The target is single-stranded DNA-binding protein from Promicromonospora.

Target sequence: MKDVVVTVSGFAGSNPALHVTPDKDKEWTSFRVASTRRYVNDDGEWTDGRTLWFTVKAWRAAAQNVVRSVRKGDPVVVTGRLEVDEWTGPDGQERVSLVIAASAVGIDATRGRVEFSRLVHHGRPADDPFAVVPPDEGGEARPDAPLPDGGLDGVPDLDGTGRRELVTA

Starting binder: SIRNMTLEERIDKLMSIVTDPRYASPFDYAFDLANQTDDARAKGDTAKAEKLYNEMYDLLELAIKASGSKEALALARKSRAAR

The predicted pose of the binder on its target:
């Protein structure tokens, strides 16, 4: 069977959390995306169509980046392979989930201002003293005594409570 | 303190124990039910909120049981009792 590739524009419906597979081999994340079509009705007016819900999965380094970048309510664009996941609900009813195995997840810059931080020196970005320096004063301390990047530090990472699953996975 | 956790946080914790991506879809649907439960509570529709809450936990327990995680199942049942 050939892969079905889709691109979906919508909003994140849940916060991604980082997990590790049971065999401890792969990091992964999932989150919900709601996509509502808009169309012109018979009266020439824009209207909302049906909302489609997708589960988005990402793996390995992409999972880490997604967990650090995407929050519930964010506008997103997702591209990837469409999968159908069938499962049984609590009433015995068969359910179908539309799953996107993401090759790309982006914050939709057409819907708001987006700031990007490059992950240079992947083993070293946490050591960059400027990752935490907004350019306001020379006296700023590093947030957790490790690391800077190109004017920002996404590193509320592993020593806070914000994404507990990252620490325990 | 389970009582201090949001429904979303409770699901996240269960999912962090059941770390198998094969069960992600039921957990993600449970997030939908959690949001609907919270919305019904905010609107004061206690009957709807109770129905959705029970549906959410019925789903979580089914998925967790299928996964084989006794630890997550025990936690889900304790979490459910906390309302």
């Amino acid at each position: 069977m050939k892969d079905v590739v889709v691109t979906v524009s919508g909003f994140a419906g849940s916060n991604p959390a980082l997990h590790v597979t049971p065999d401890k081999d792969k990091e992964w994340t999932s989150f919900r995306v709601a996509s509502t079509r808009r169309y012109v009705n018979d009266d020439g007016e824009w209207t909302d169509g049906r909302t489609l819900w997708f589960t988005v999965k990402a793996w390995r380094a992409a999972a880490q980046n997604v967990v650090r970048s995407v929050r519930k309510g964010d506008p997103v664009v997702v591209t990837g392979r469409l999968e159908v996941d069938e499962w049984t609900g609590p009433d015995g009813q068969e359910r179908v989930s539309l799953v996107i195995a993401a090759s790309a997840v982006g914050i939709d810059a057409t819907r708001g201002r987006v700031e990007f931080s490059r992950l240079v020196h992947h083993g070293r970005p946490a050591d960059d003293p400027f990752a935490v320096v907004p350019p306001d004063e020379g006296g700023e301390a590093r947030p957790d005594a490790p690391l800077p990047d190109g004017g920002l530090d996404g590193v509320p990472d592993l020593d806070g409570t914000g994404r507990r699953e990252l620490v325990t996975a | 303190s389970i009582r201090n956790m949001t429904l979303e946080e409770r699901i996240d914790k269960l999912m962090s124990i059941v770390t198998d991506p094969r069960y992600a879809s039921p957990f993600d649907y449970a997030f939908d039910l959690a949001n609907q439960t919270d919305d019904a509570r905010a609107k004061g529709d206690t009957a709807k909120a109770e129905k959705l809450y029970n549906e959410m936990y019925d789903l979580l327990e089914l998925a967790i049981k299928a996964s084989g995680s006794k630890e997550a199942l025990a936690l889900a049942r304790k979490s459910r009792a906390a309302r």

All structures and binding outcomes here are computed rather than measured, and they could be mistaken.

## Trial 1: T19I

T19I is predicted to be an affinity-reducing swap. In the parent, the binder's loop residue Thr19 hydrogen-bonds to the backbone of target Val20, and its own backbone bonds to target Trp28. Isoleucine trades both bonds for packing against target Thr21 and Pro22, which lose their contacts with binder Pro21 and Asp20. The larger side chain appears to displace its neighbours.

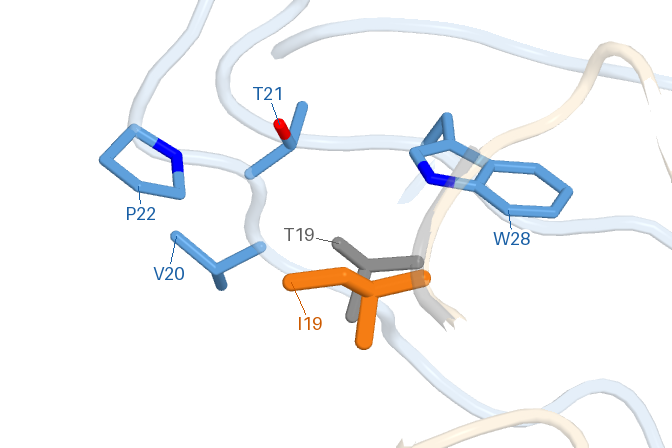
T19I is shown with the old side chain in gray, the new one in orange, and target Val20, Thr21, Pro22 and Trp28 in blue. Each close-up shows one of several predicted models, with close polar atoms joined by dashes; the text goes by what most predictions agree on, which may be fewer bonds.

## Trial 2: D58F

For D58F, predicted binding is lower. Asp58, on the binder's third helix, rests against target Pro90, whereas phenylalanine finds no lasting contact. The binder shifts, and its Glu8 loses a salt bridge to target Lys72. The ring may be too bulky to sit beside this target loop.

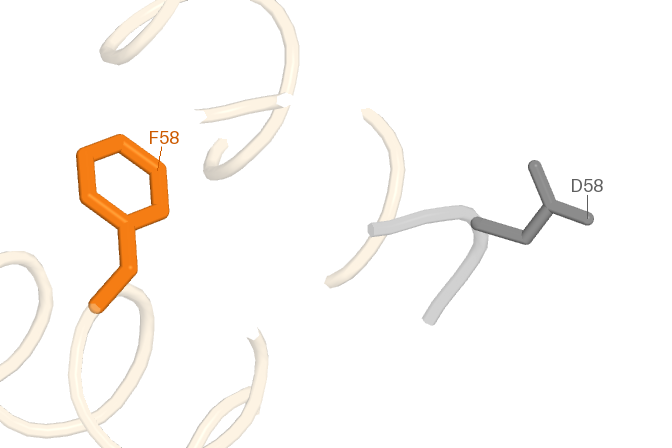
D58F is shown with the parent laid onto the new pose and no target residue near enough to draw.

## Trial 3: D20E

Modelled binding by the D20E variant falls far behind the parent's. Binder Asp20 lies against target Pro22, but with glutamate the binder cannot be placed reliably. The swap keeps the charge and adds just one methylene, so length may matter here, though no contact shows why.

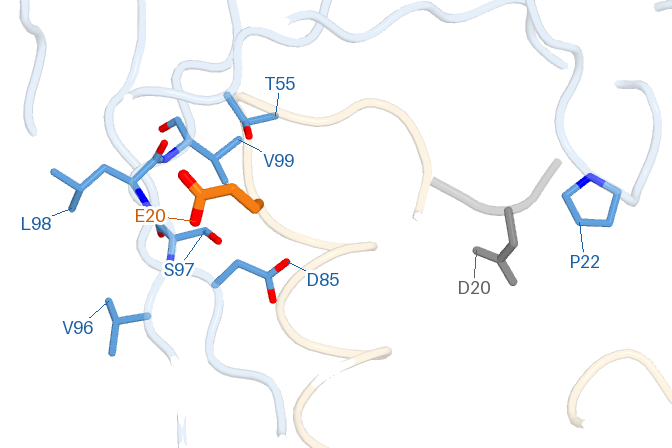
The D20E variant is laid onto the parent's pose, with target residues including Pro22, Asp85 and Ser97.

## Trial 4: S16V

S16V is computed to reduce affinity. On the binder's first helix, serine and valine alike only graze target His19. Valine removes a hydroxyl and is beta-branched, but the contacts do not explain the loss.

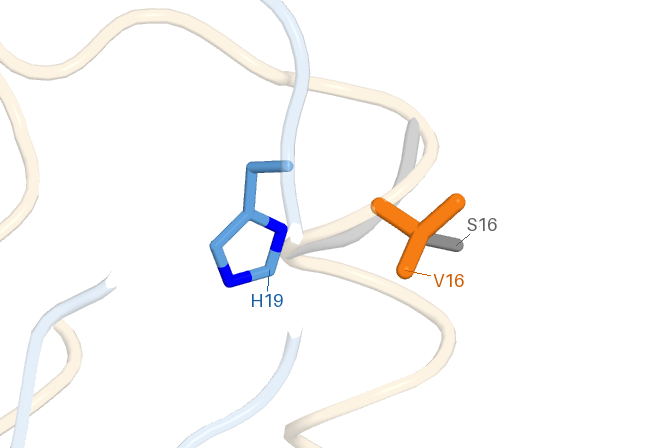
S16V is shown beside target His19, with the parent laid onto the new pose.

## Trial 5: S25D

For S25D, predicted binding is far lower. Ser25, on the binder's second helix, hydrogen-bonds to target Asp85, and the variant has no dependable bound arrangement. A larger, charged group probably fits poorly in place of the hydroxyl, especially when it brings one carboxylate up to another.

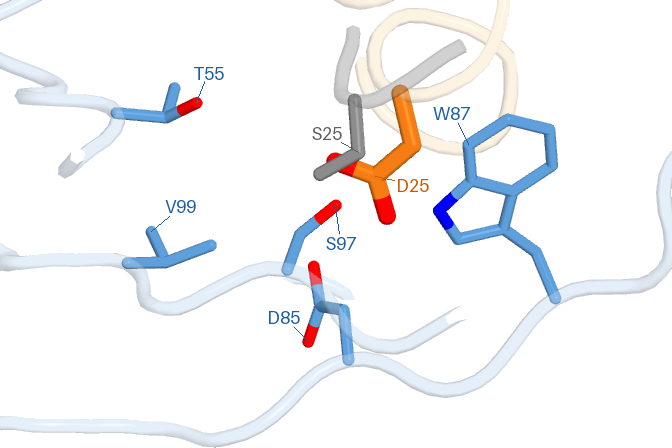
S25D is shown with target Thr55, Asp85, Trp87, Ser97 and Val99.

## Trial 6: E8L

Expected binding by the E8L variant resembles the parent's. Glu8, on the binder's first helix, makes a hydrogen bond to target Asn15 and a salt bridge to target Lys72. Leucine only leans on that lysine, while binder Asp28 and Asp32 gain packing with target Thr55 and Trp53, respectively. The added packing may offset the lost polar bonds. Glu8 stays in the parent.

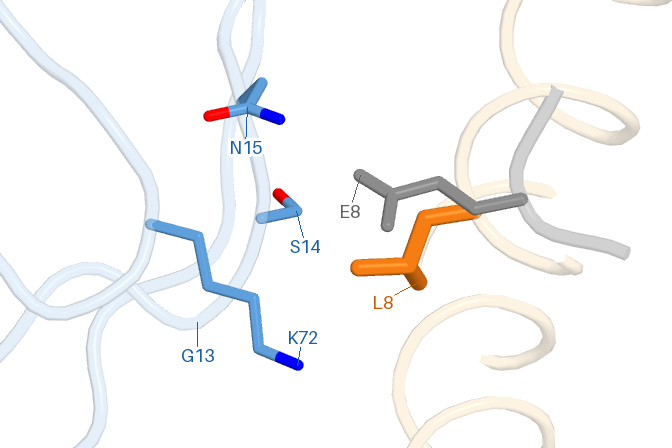
E8L is shown with target Gly13, Ser14, Asn15 and Lys72.

## Trial 7: E55I

E55I is predicted to reduce affinity sharply. Glu55, on the binder's third helix, only brushes target Pro90 and Arg95, yet isoleucine leaves the binder's placement uncertain. Such faint contacts do not account for so large a loss.

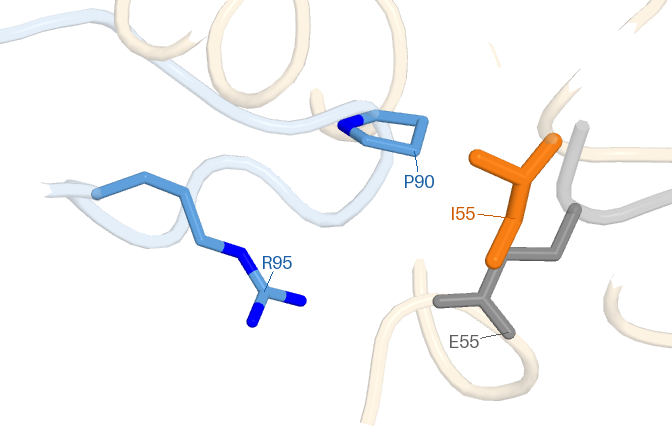
The E55I variant is laid onto the parent's pose near target Pro90 and Arg95.

## Trial 8: F31M

For F31M, predicted binding is higher, and the variant becomes the parent. Both side chains reach from the binder's second helix to target Ser14. Elsewhere, binder Asp32 gains packing with target Trp53, and binder Thr19 loses its bond to the backbone of target Val20. Flexible methionine may settle against this loop more easily than a rigid ring does.

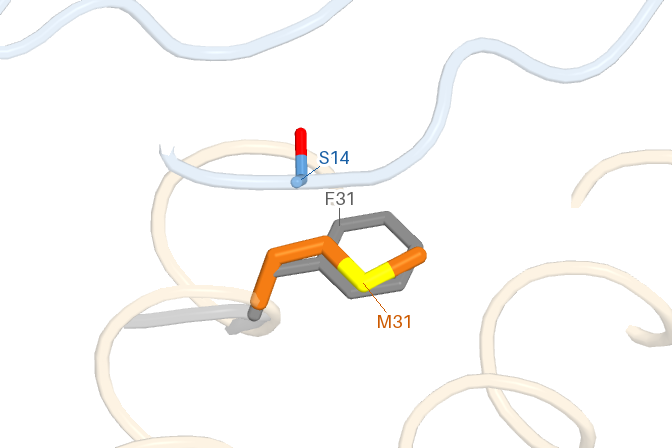
F31M is shown beside target Ser14.

## Trial 9: P21F

Computed binding by the P21F variant trails the parent's. The binder's loop residue Pro21 nestles among target Thr21, Trp28 and Trp59, and its backbone bonds to target Lys57. Phenylalanine keeps all of these except Thr21, and binder Tyr29 gains contact with target Arg95. The cost may come from losing the threonine contact or proline's restraint on the loop.

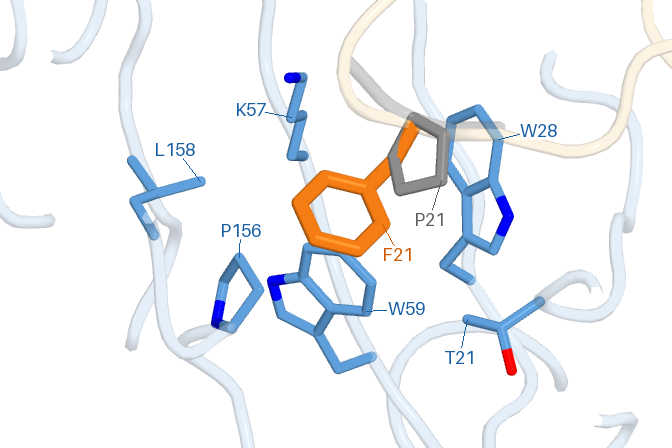
P21F is shown with target residues including Thr21, Trp28, Lys57 and Trp59.

## Trial 10: P21Q

P21Q is modelled as an affinity-reducing swap. Glutamine keeps the contacts with target Trp28, Lys57 and Trp59 and adds a hydrogen bond to the last. Like phenylalanine, it loses target Thr21, and binder Asp20 also comes away from target Pro22. Two very different replacements fare worse, which suggests that proline's compact, rigid ring matters more than an extra bond.

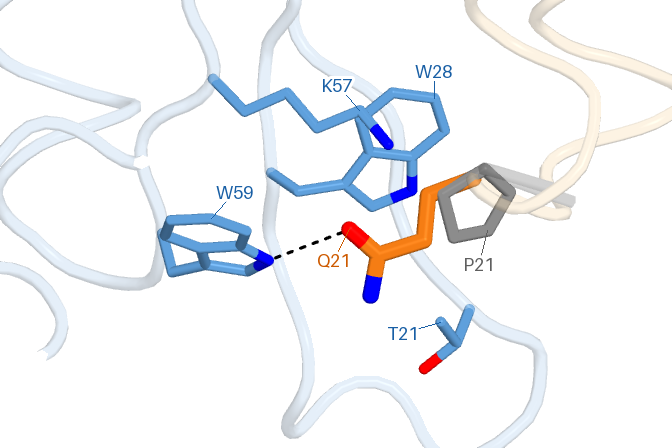
P21Q is shown with target Thr21, Trp28, Lys57 and Trp59.

## Trial 11: T19G

For T19G, expected binding is higher, and the swap joins F31M in the parent. Binder Thr19 is by now held only by its backbone bond to target Trp28, which glycine preserves. Binder Ser16 gains a hydrogen bond to target His19 and binder Ser25 meets target Trp87, while binder Asp32 leaves target Trp53. Removing an idle side chain plausibly lets the neighbouring residues seat better.

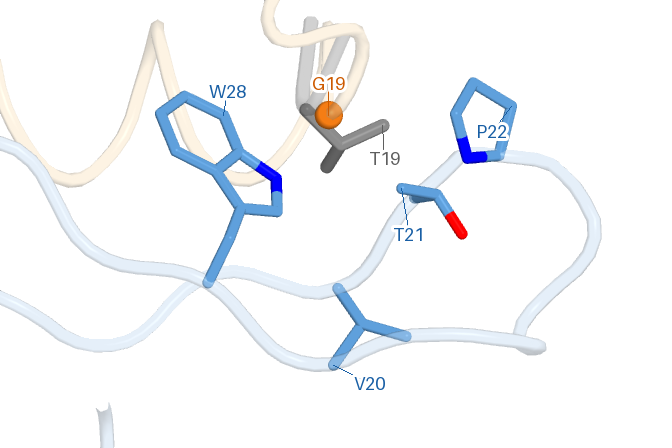
T19G is shown with target Val20, Thr21, Pro22 and Trp28.

## Trial 12: S25R

Predicted binding by the S25R variant lags far behind the parent's. Arginine turns the hydrogen bond with target Asp85 into a salt bridge and still touches target Trp87. Binder Pro26 and Leu62 gain contacts with target Pro90 and Asp91, respectively. However, binder Glu8 loses its hold on target Asn15, and binder Pro21 loses its backbone bond to target Lys57. Making room for arginine seems to disrupt other parts of the interface. With aspartate also faring badly, the position appears to need a small, neutral side chain.

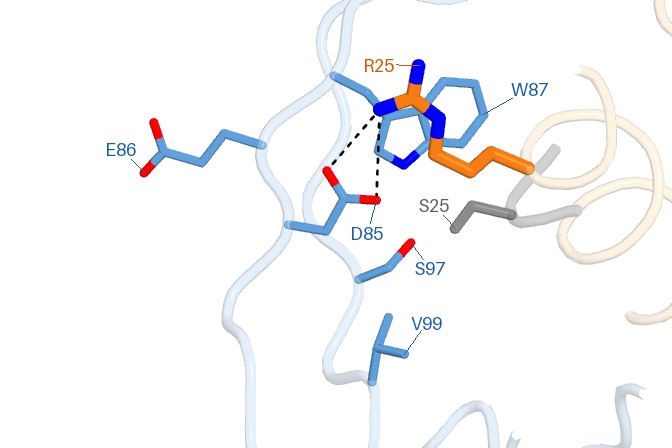
S25R is shown with target Asp85, Glu86, Trp87, Ser97 and Val99.

## Trial 13: D12N

D12N is computed to be affinity-neutral. Aspartate and asparagine, on the binder's first helix, both sit against target Ala17. They are close in shape, and charge seems unimportant to this contact. The parent keeps Asp12.

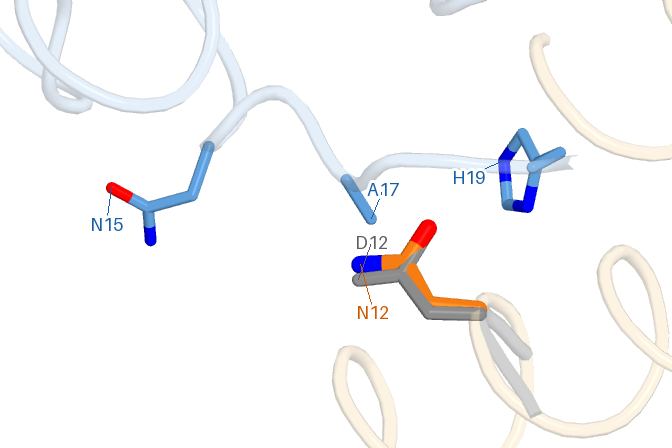
D12N is shown with target Asn15, Ala17 and His19.

## Trial 14: D28G

For D28G, modelled binding is higher, and the swap is carried forward. Asp28, on the binder's second helix, hydrogen-bonds to target Ser30 and Thr55 and presses against target Arg32 and Thr55. Glycine retains only a glancing contact with Arg32, and binder Ser25 loses its packing with target Trp87. The contacts alone do not explain the gain. One possibility is that stripping water from the carboxylate costs more than its bonds repay.

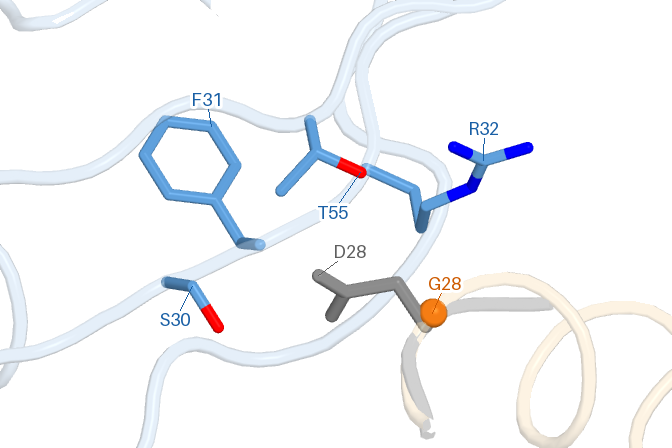
D28G is shown with target Ser30, Phe31, Arg32 and Thr55.

## Trial 15: G19H

Expected binding by the G19H variant trails the parent's. Histidine keeps glycine's backbone bond to target Trp28, adds a bond to the backbone of target Val20 and touches target Pro22. The binder shifts, however, separating its Asp12 from target Ala17 and breaking the bond between its Ser16 and target His19. As with isoleucine, bulk here seems to win local contacts at the neighbours' expense.

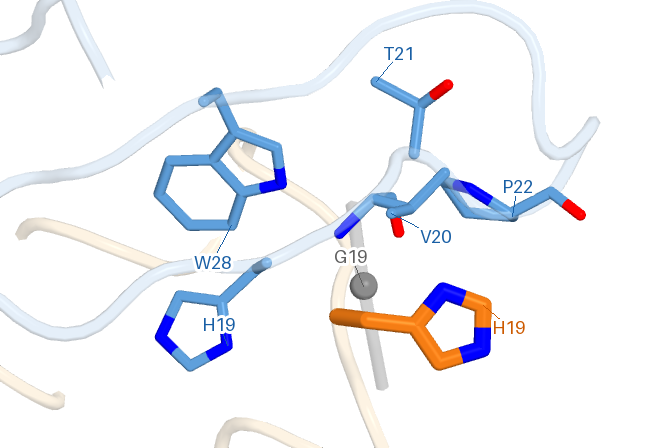
G19H is shown with target His19, Val20, Thr21, Pro22 and Trp28.

## The resulting design

The best design is F31M+T19G+D28G. It is predicted to bind far better than the start, and its interface is modelled with confidence.

Final binder: SIRNMTLEERIDKLMSIVGDPRYASPFGYAMDLANQTDDARAKGDTAKAEKLYNEMYDLLELAIKASGSKEALALARKSRAAR

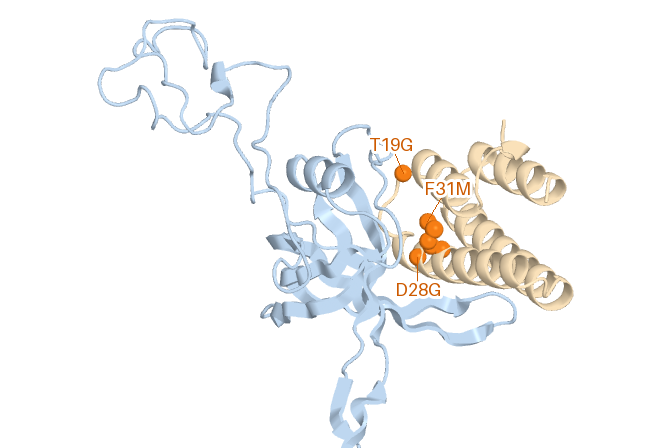
The whole complex is shown with the target in pale blue, the binder in pale orange and the swaps F31M+T19G+D28G as orange spheres.

## What the target wants

The predictions favor a compact binder loop against target Trp28 and Trp59. Binder Gly19 bonds to Trp28 through its backbone, and binder Pro21 fits against both rings while bonding to target Lys57. Binder Met15 and Ala24 add nonpolar packing on Trp28, and binder position 20, beside target Pro22, strongly prefers aspartate to glutamate.

A second patch, around target Trp87 and Pro90, is covered by binder Pro26, Tyr29, Asp58, Leu59 and Leu62. Next to it, small, neutral Ser25 on the binder is the favored partner for target Asp85. Further along that binder helix, the predictions prefer glycine to aspartate at 28 and methionine to phenylalanine at 31. Binder Asp32 and Asn35 supply polar links to target Arg32 and Lys72, though no trial varies them.

Binder positions 8 and 12 tolerate leucine and asparagine, respectively. The predictions argue against bulk at 19 or 58, either charge at 25, replacing Pro21, and branched hydrophobic residues at 16 or 55, even though those two positions start with little target contact. They favor swaps that keep the whole interface seated over those that add one bond and loosen contacts elsewhere.